# Helical minibinder mutations at the surface of a DUF3883 protein

The binder covers a largely hydrophobic helical face of a bacterial DUF3883 domain-containing protein, together with neighboring loops, strand residues and another helical segment. It is a 65-residue minibinder that meets this surface mainly through its second and third helices. All structures and effects described here are computed, with outcomes judged by interface scores rather than by experiment.

Target sequence: MSKRPEITKMLSLSIRRHINQRNDPRIYWAAEVTFDYGTSNAIRVDFMRFKPVNNTISGIEKGDFYCYEVKSSVEDFHSKNGHNFIGDFNYYVMTENVYRQVKNEIPYKVGVYVPGQKNCRGDWYELRSVKKAARKDRKRSVSEMLLMMFRSAAREIV

Starting binder sequence: SKKEKEIEAKLDEMYEIADLIRDGKATKKDLKRLVKLAEEVHEEDPAAFLYFLHRTLVAFQRAKQ

Predicted complex (target, then binder):
Amino acid sequence: MSKRPEITKMLSLSIRRHINQRNDPRIYWAAEVTFDYGTSNAIRVDFMRFKPVNNTISGIEKGDFYCYEVKSSVEDFHSKNGHNFIGDFNYYVMTENVYRQVKNEIPYKVGVYVPGQKNCRGDWYELRSVKKAARKDRKRSVSEMLLMMFRSAAREIV
Amino acid sequence: SKKEKEIEAKLDEMYEIADLIRDGKATKKDLKRLVKLAEEVHEEDPAAFLYFLHRTLVAFQRAKQ
């Protein structure tokens, strides 16, 4: 078992590549997206991707959000953080070893990605789906979700 | 209407900041101002915010990397 910070880095790189392997600027995604900051209800989503129905305002208003939470250890999985699944499809990203230990504790609508084949040139893995996500009724509007993704993305520009 | 004109003025400023971002000239203050304006526009007219994002998305994603 590798050290926990190295596992977190590997999983995070792997999910970034999973979301946007070709660095296509038209694929909308953000990291560390925060909602209700400064309140007792504040939450943070590790990675969020948006998929519109098509490239029109109507298609955007009907689009889907994919949310991902990295869990680098069983201890991390059992912590209270990183279980706020607010997207239309929601996933844990963890090692296969962690998955085997916690699989009976995963909510039925939440999917799981684990590392599969290692990329030969990088320190990341092609992610493999070991549990499919089921669609969840999203409570937050498309505009709020996109606003908070935009706020997170703006911090990375500077 | 007055409300529409107020939103239009905020959007104009947001597009000006978006141009600074595209040109690599935006400052930390510009980005904070942009986020504040986006929040205000979204509060009053979420569709106007979506239209702004739709038109500027590629520029922002490119500037992020």

Each trial mutates the binder and is compared with the best design so far, initially the starting sequence.

## Trial 1: Leu34 to Ser, Glu39 to Phe

In helix 2, Leu34 rests against target Phe150 and Glu39 against target Leu147. The mutant ranks far lower and is dropped. Phe39 reaches target Leu147, Met148 and Arg151, but Ser34 only grazes Phe150, which also loses contact with binder Phe49. Uncovering this aromatic ring may cost more than the added packing returns.

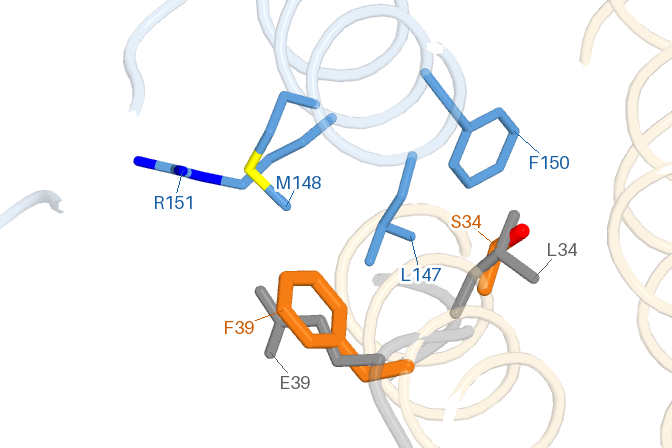
Leu34 to Ser and Glu39 to Phe near target Leu147, Phe150 and Arg151, with old side chains gray, new ones orange and target residues blue. Each close-up shows one of several predicted models, with close polar atoms joined by dashes; some don't hold up in repeat predictions, and the text doesn't count them.

## Trial 2: Leu50 to Arg, Phe60 to Leu

In helix 3, Leu50 touches target Glu61, Ser143 and Leu146, while Phe60 meets target Phe150. This pair is far inferior by the score and is discarded. No reliable binding arrangement emerges, so the cause is uncertain, though a long, charged arginine may fit poorly beside Leu146.

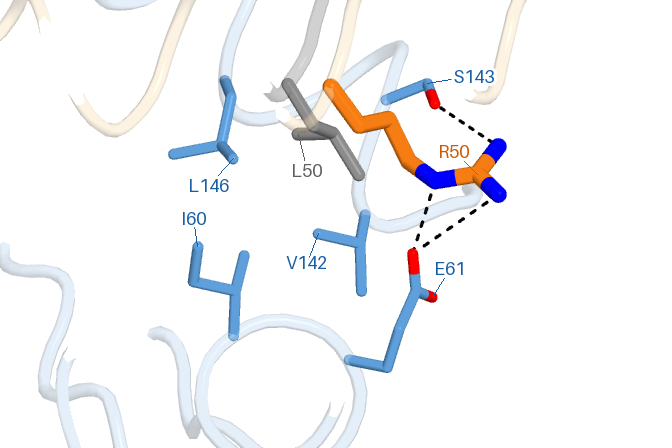
Leu50 to Arg beside target Glu61, Ser143 and Leu146.

## Trial 3: Val35 to Ile, Ala63 to Gly

Val35 contacts target Arg151, and Ala63 contacts target Ile157. The mutations are predicted to destabilize the complex greatly and are not kept. Ile35 adds target Ala154, but Gly63 hardly reaches Ile157. Glycine removes a packing methyl group and tends to loosen helices, which could explain the loss.

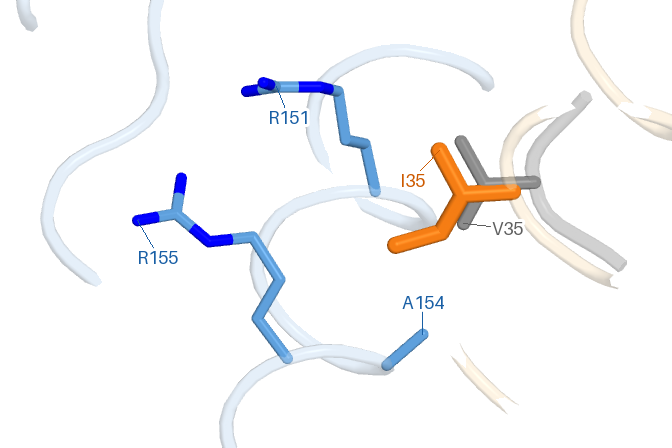
Val35 to Ile beside target Arg151 and Ala154.

## Trial 4: Phe52 to Trp, Leu57 to Asn

Phe52 lies against target Phe150, and Leu57 against target Tyr28. The mutant ranks higher and becomes the best design so far. Both new residues keep these partners. Binder Gln61 shifts its backbone hydrogen bond from target Ile27 to Trp29, and binder Phe60 gains target Ile157, while Phe49 leaves Phe150. A smaller, polar residue at 57 may let helix 3 settle against the loop, although the two mutations are not separated here.

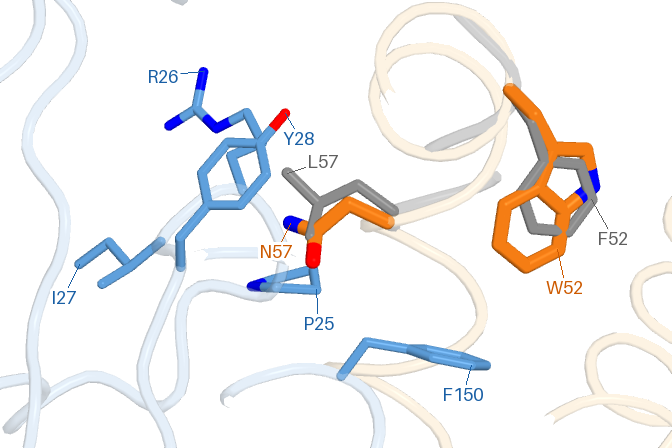
Phe52 to Trp and Leu57 to Asn with target Tyr28 and Phe150.

## Trial 5: Phe60 to Glu, Arg62 to Ser

Phe60 covers target Phe150 and Ile157, while Arg62 touches target Pro25. By the score the result is much inferior, and it is set aside. Glu60 now meets Pro25 and Ser62 meets Ile157, suggesting that helix 3 has turned. A carboxylate is probably unwelcome on the hydrophobic patch.

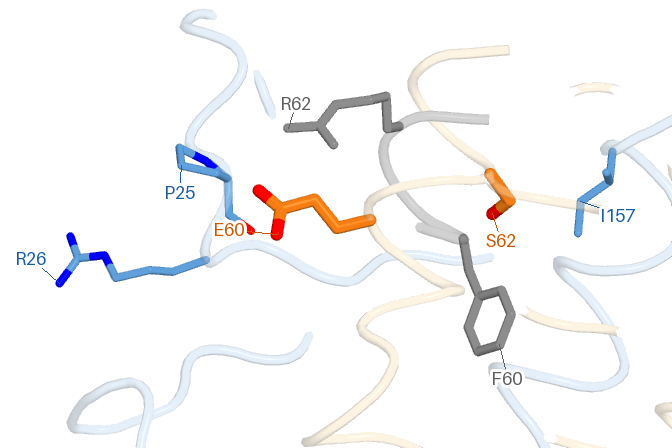
Phe60 to Glu and Arg62 to Ser near target Pro25 and Ile157, with the old binder overlaid on the new pose.

## Trial 6: His42 to Asn, Lys64 to Arg

His42 hydrogen-bonds to target Ser143 and the Glu144 backbone. Lys64 bonds to the target Trp29 backbone and touches Ala153 and Glu156. The ranking is essentially unchanged, so neither mutation is adopted. Asn42 keeps Ser143 but loses Glu144, while Arg64 keeps Trp29 and forms a salt bridge with Glu156. These differences may be minor or may cancel.

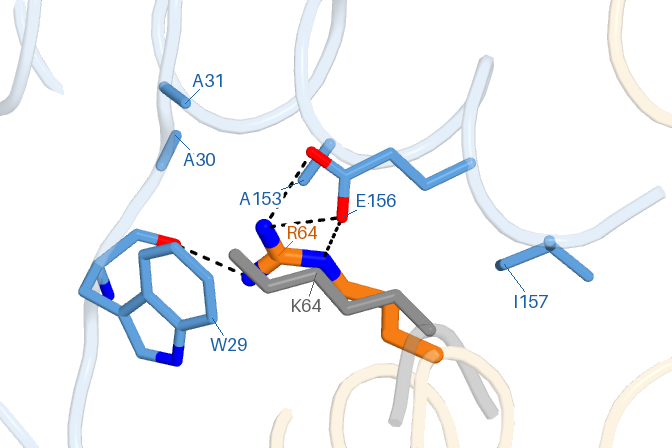
Lys64 to Arg beside target Trp29, Ala153 and Glu156.

## Trial 7: Leu50 to Val, Phe60 to Ile

Leu50 now only brushes target Leu146 and its surroundings, and Phe60 still contacts target Phe150 and Ile157. The pair is predicted to stabilize the complex, and both mutations are carried forward. Val50 sits against target Ser143 and Leu146, Ile60 retains Phe150 but not Ile157, and binder Phe49 regains Phe150. Compact, branched side chains may allow closer seating, though neither can be credited alone.

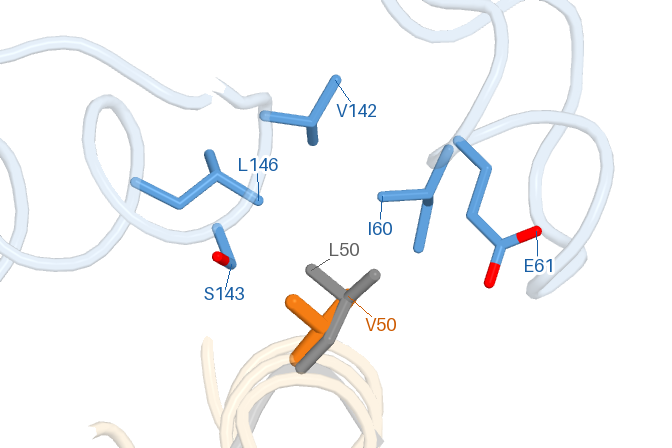
Leu50 to Val beside target Ser143 and Leu146.

## Trial 8: His42 to Gln, Arg62 to Lys

His42 bonds to target Ser143 and touches Leu147, and Arg62 leans on target Pro25. The mutant ranks about level with the best design so far, which stays. Gln42 preserves both interactions, whereas Lys62 scarcely touches Pro25. Position 42 appears to accept several side chains able to bond to the serine.

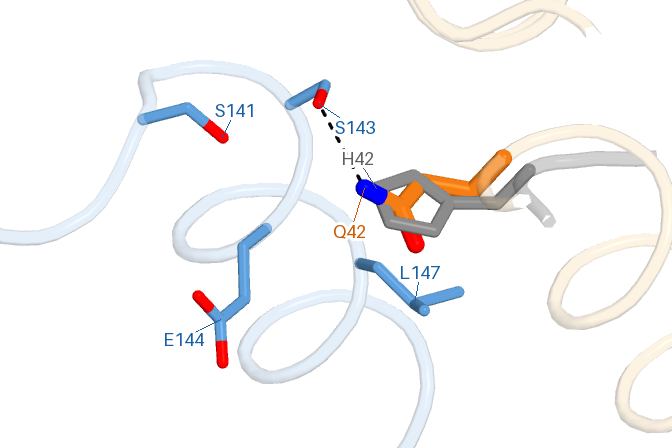
His42 to Gln beside target Ser143 and Leu147.

## Trial 9: Ile21 to Val, Gln61 to Pro

Ile21, in helix 1, touches target Ile157. Gln61 contacts target Pro25 and Ile27 and bonds to the Trp29 backbone. This design ranks far lower and is rejected. The binder shifts, Val21 has no stable target contact, and Pro61 meets Ile157 instead of the loop. Proline cannot donate the hydrogen bond and probably distorts helix 3.

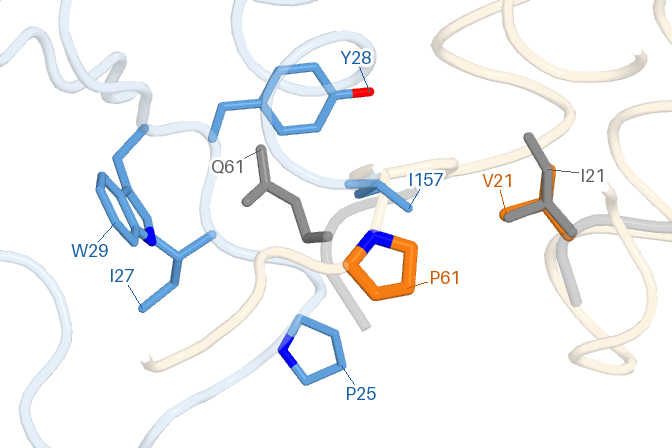
Gln61 to Pro and Ile21 to Val near target Pro25, Trp29 and Ile157.

## Trial 10: Ala38 to Lys, Val58 to Phe

Ala38 faces target Phe150, and Val58 faces target Pro25 and Arg26. Strong destabilization is predicted, and the pair is abandoned. The binder cannot be placed with confidence. Both replacements are much larger, so crowding at either site is plausible.

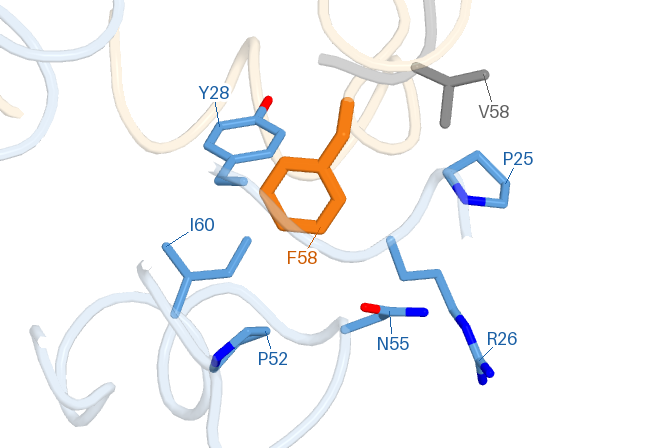
Val58 to Phe near target Pro25, Arg26 and Tyr28.

## Trial 11: Glu39 to Asp, Pro46 to Asp

Glu39 touches target Leu147 and now forms a salt bridge with Arg151, while Pro46 just grazes target Ser143. The mutant is far inferior by the score and is not retained. No dependable pose is available to explain this. Asp39 may be too short for its partners, or losing Pro46 may disturb helix 3.

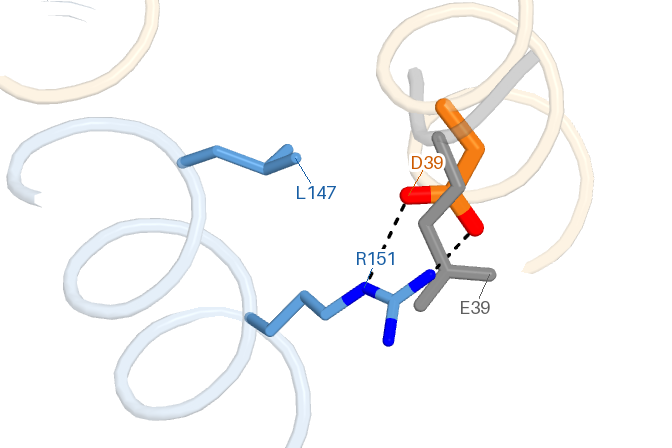
Glu39 to Asp beside target Leu147 and Arg151.

## Trial 12: Ala26 to His, Val35 to Gln

Ala26, in a binder loop, lightly contacts target Val158, and Val35 lies against target Phe150 and Arg151. The design falls far lower in rank and is dropped. Its placement is again uncertain. A polar glutamine may suit Phe150 poorly, but His26 could also be responsible.

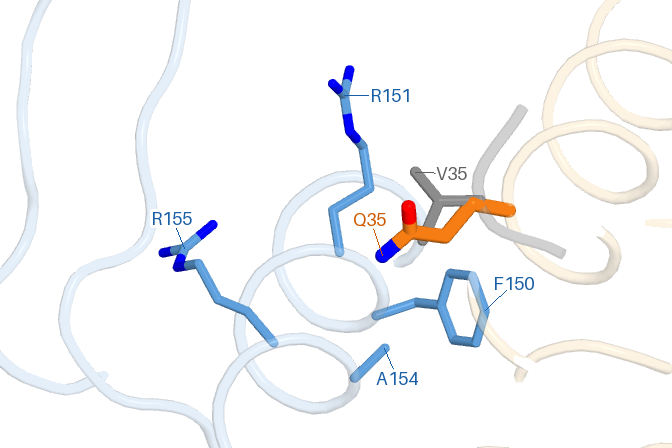
Val35 to Gln near target Phe150 and Arg151.

## Trial 13: Lys5 to Glu, Trp52 to Phe

Lys5 has no lasting target contact, and Trp52 meets target Phe150. Predicted stability is about the same, so Lys5 and Trp52 remain. Glu5 stays off the interface, Phe52 still meets Phe150, and binder Ile60 gains target Ile157. Either aromatic residue seems adequate, which suggests that Asn57 supplied the gain in trial 4.

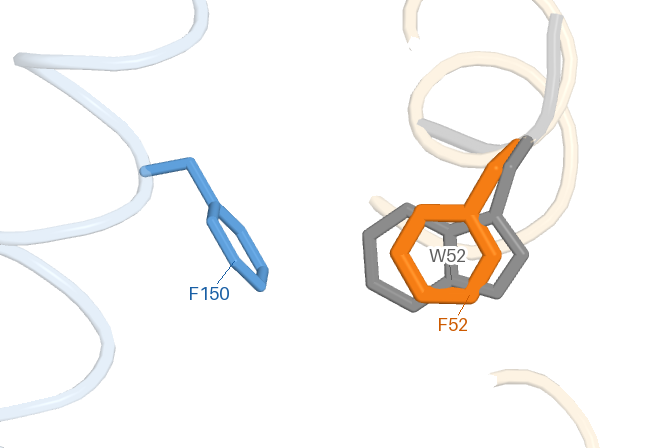
Trp52 to Phe beside target Phe150.

## Trial 14: His54 to Leu, Asn57 to Gln

His54 bonds to target Asn55 and contacts target Ile57 and Ile60, while binder Asn57 touches target Tyr28. The score shows no clear difference, and the best design so far stands. Leu54 lacks the hydrogen bond but rests on target Asn55, Thr56 and Ile60, and Gln57 keeps Tyr28. Nonpolar packing may compensate for the lost bond.

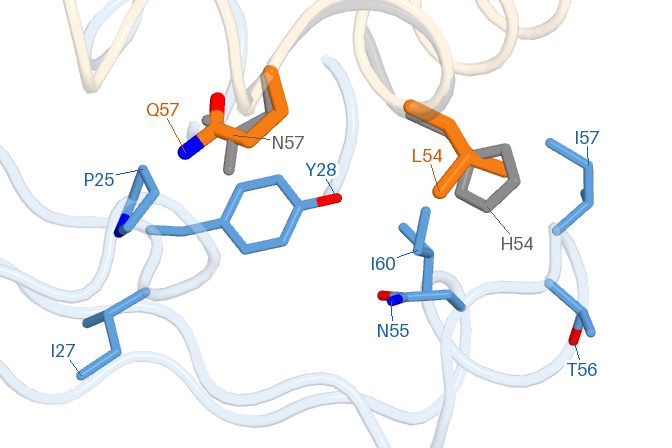
His54 to Leu and Asn57 to Gln near target Tyr28, Asn55 and Ile60.

## Trial 15: Val35 to Gln, Val50 to Phe

Val35 contacts target Phe150 and Arg151, and Val50 contacts target Ser143 and Leu146. The mutations are predicted to destabilize the complex substantially and are discarded. Gln35 moves to target Leu147 and Phe50 to target Ile57, Ile60 and Glu61. The binder is displaced, and its Ile21 and Leu31 lose target Ile157. The ring may be too bulky, though Gln35 has now appeared in two much poorer designs.

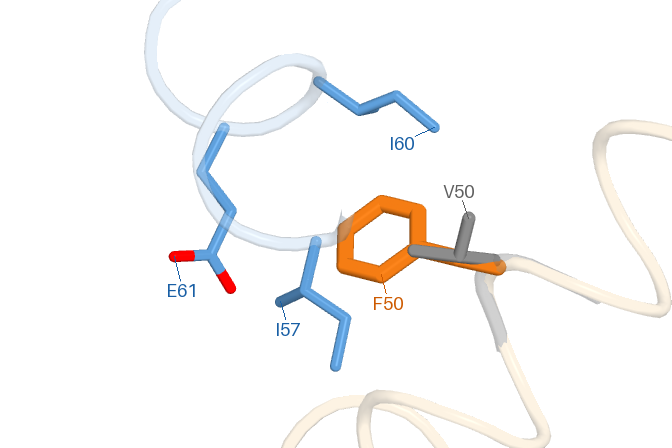
Val50 to Phe near target Ile57, Ile60 and Glu61, with the old binder overlaid on the new pose.

## Trial 16: Asn57 to Phe, Gln61 to Val

Asn57 touches target Tyr28, and Gln61 bonds to the target Trp29 backbone. This variant ranks much lower and is not kept. Phe57 retains Tyr28, but Val61 loses the bond and only skims that tyrosine. Binder Val58 and Arg62 lose target Arg26 and Pro25, respectively. Added bulk and the missing bond may both loosen the loop contacts.

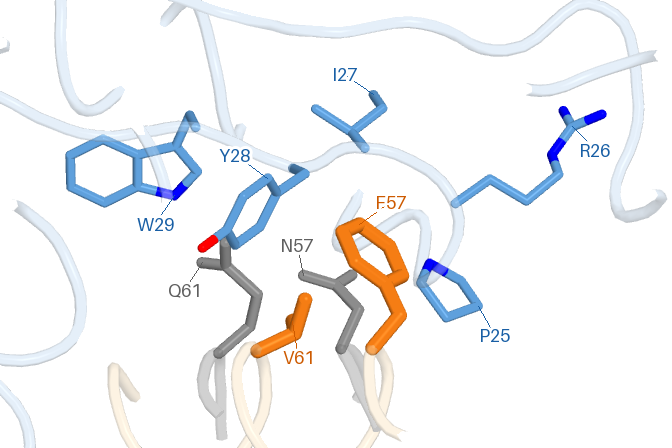
Asn57 to Phe and Gln61 to Val near target Pro25, Tyr28 and Trp29.

## Final design

The best design overall comes from trial 7 and carries Val50, Trp52, Asn57 and Ile60. It ranks far higher than the start, and its interface is predicted with confidence.

Final binder sequence: SKKEKEIEAKLDEMYEIADLIRDGKATKKDLKRLVKLAEEVHEEDPAAFVYWLHRTNVAIQRAKQ

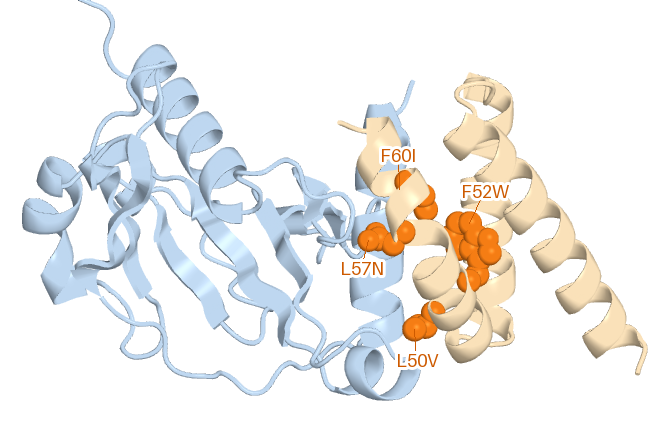
The final complex, with the target pale blue, the binder pale orange and side chains that differ from the start as orange spheres.

## What the predictions favor

The predictions favor nonpolar coverage of target Phe150 by binder Leu34, Val35, Ala38, Phe49, Leu53, Ile60 and an aromatic residue at 52. Binder Ile21, Leu31 and Ala63 extend this coverage to target Ile157, and a compact valine at 50 suits target Ser143 and Leu146.

Around this core, the favored design has Glu39 paired with target Arg151, Asn or Gln at 57 beside target Tyr28, and Gln61 bonded to the target Trp29 backbone. Position 42 accepts His, Asn or Gln opposite target Ser143, position 54 accepts His or Leu, and position 64 accepts Lys or Arg.

Because the mutations came in pairs, individual liabilities remain inferences. The predictions argue against polar or charged residues facing Phe150, bulky side chains at 38, 50, 57 or 58, replacing Glu39 or Gln61, and introducing glycine or proline near the end of helix 3.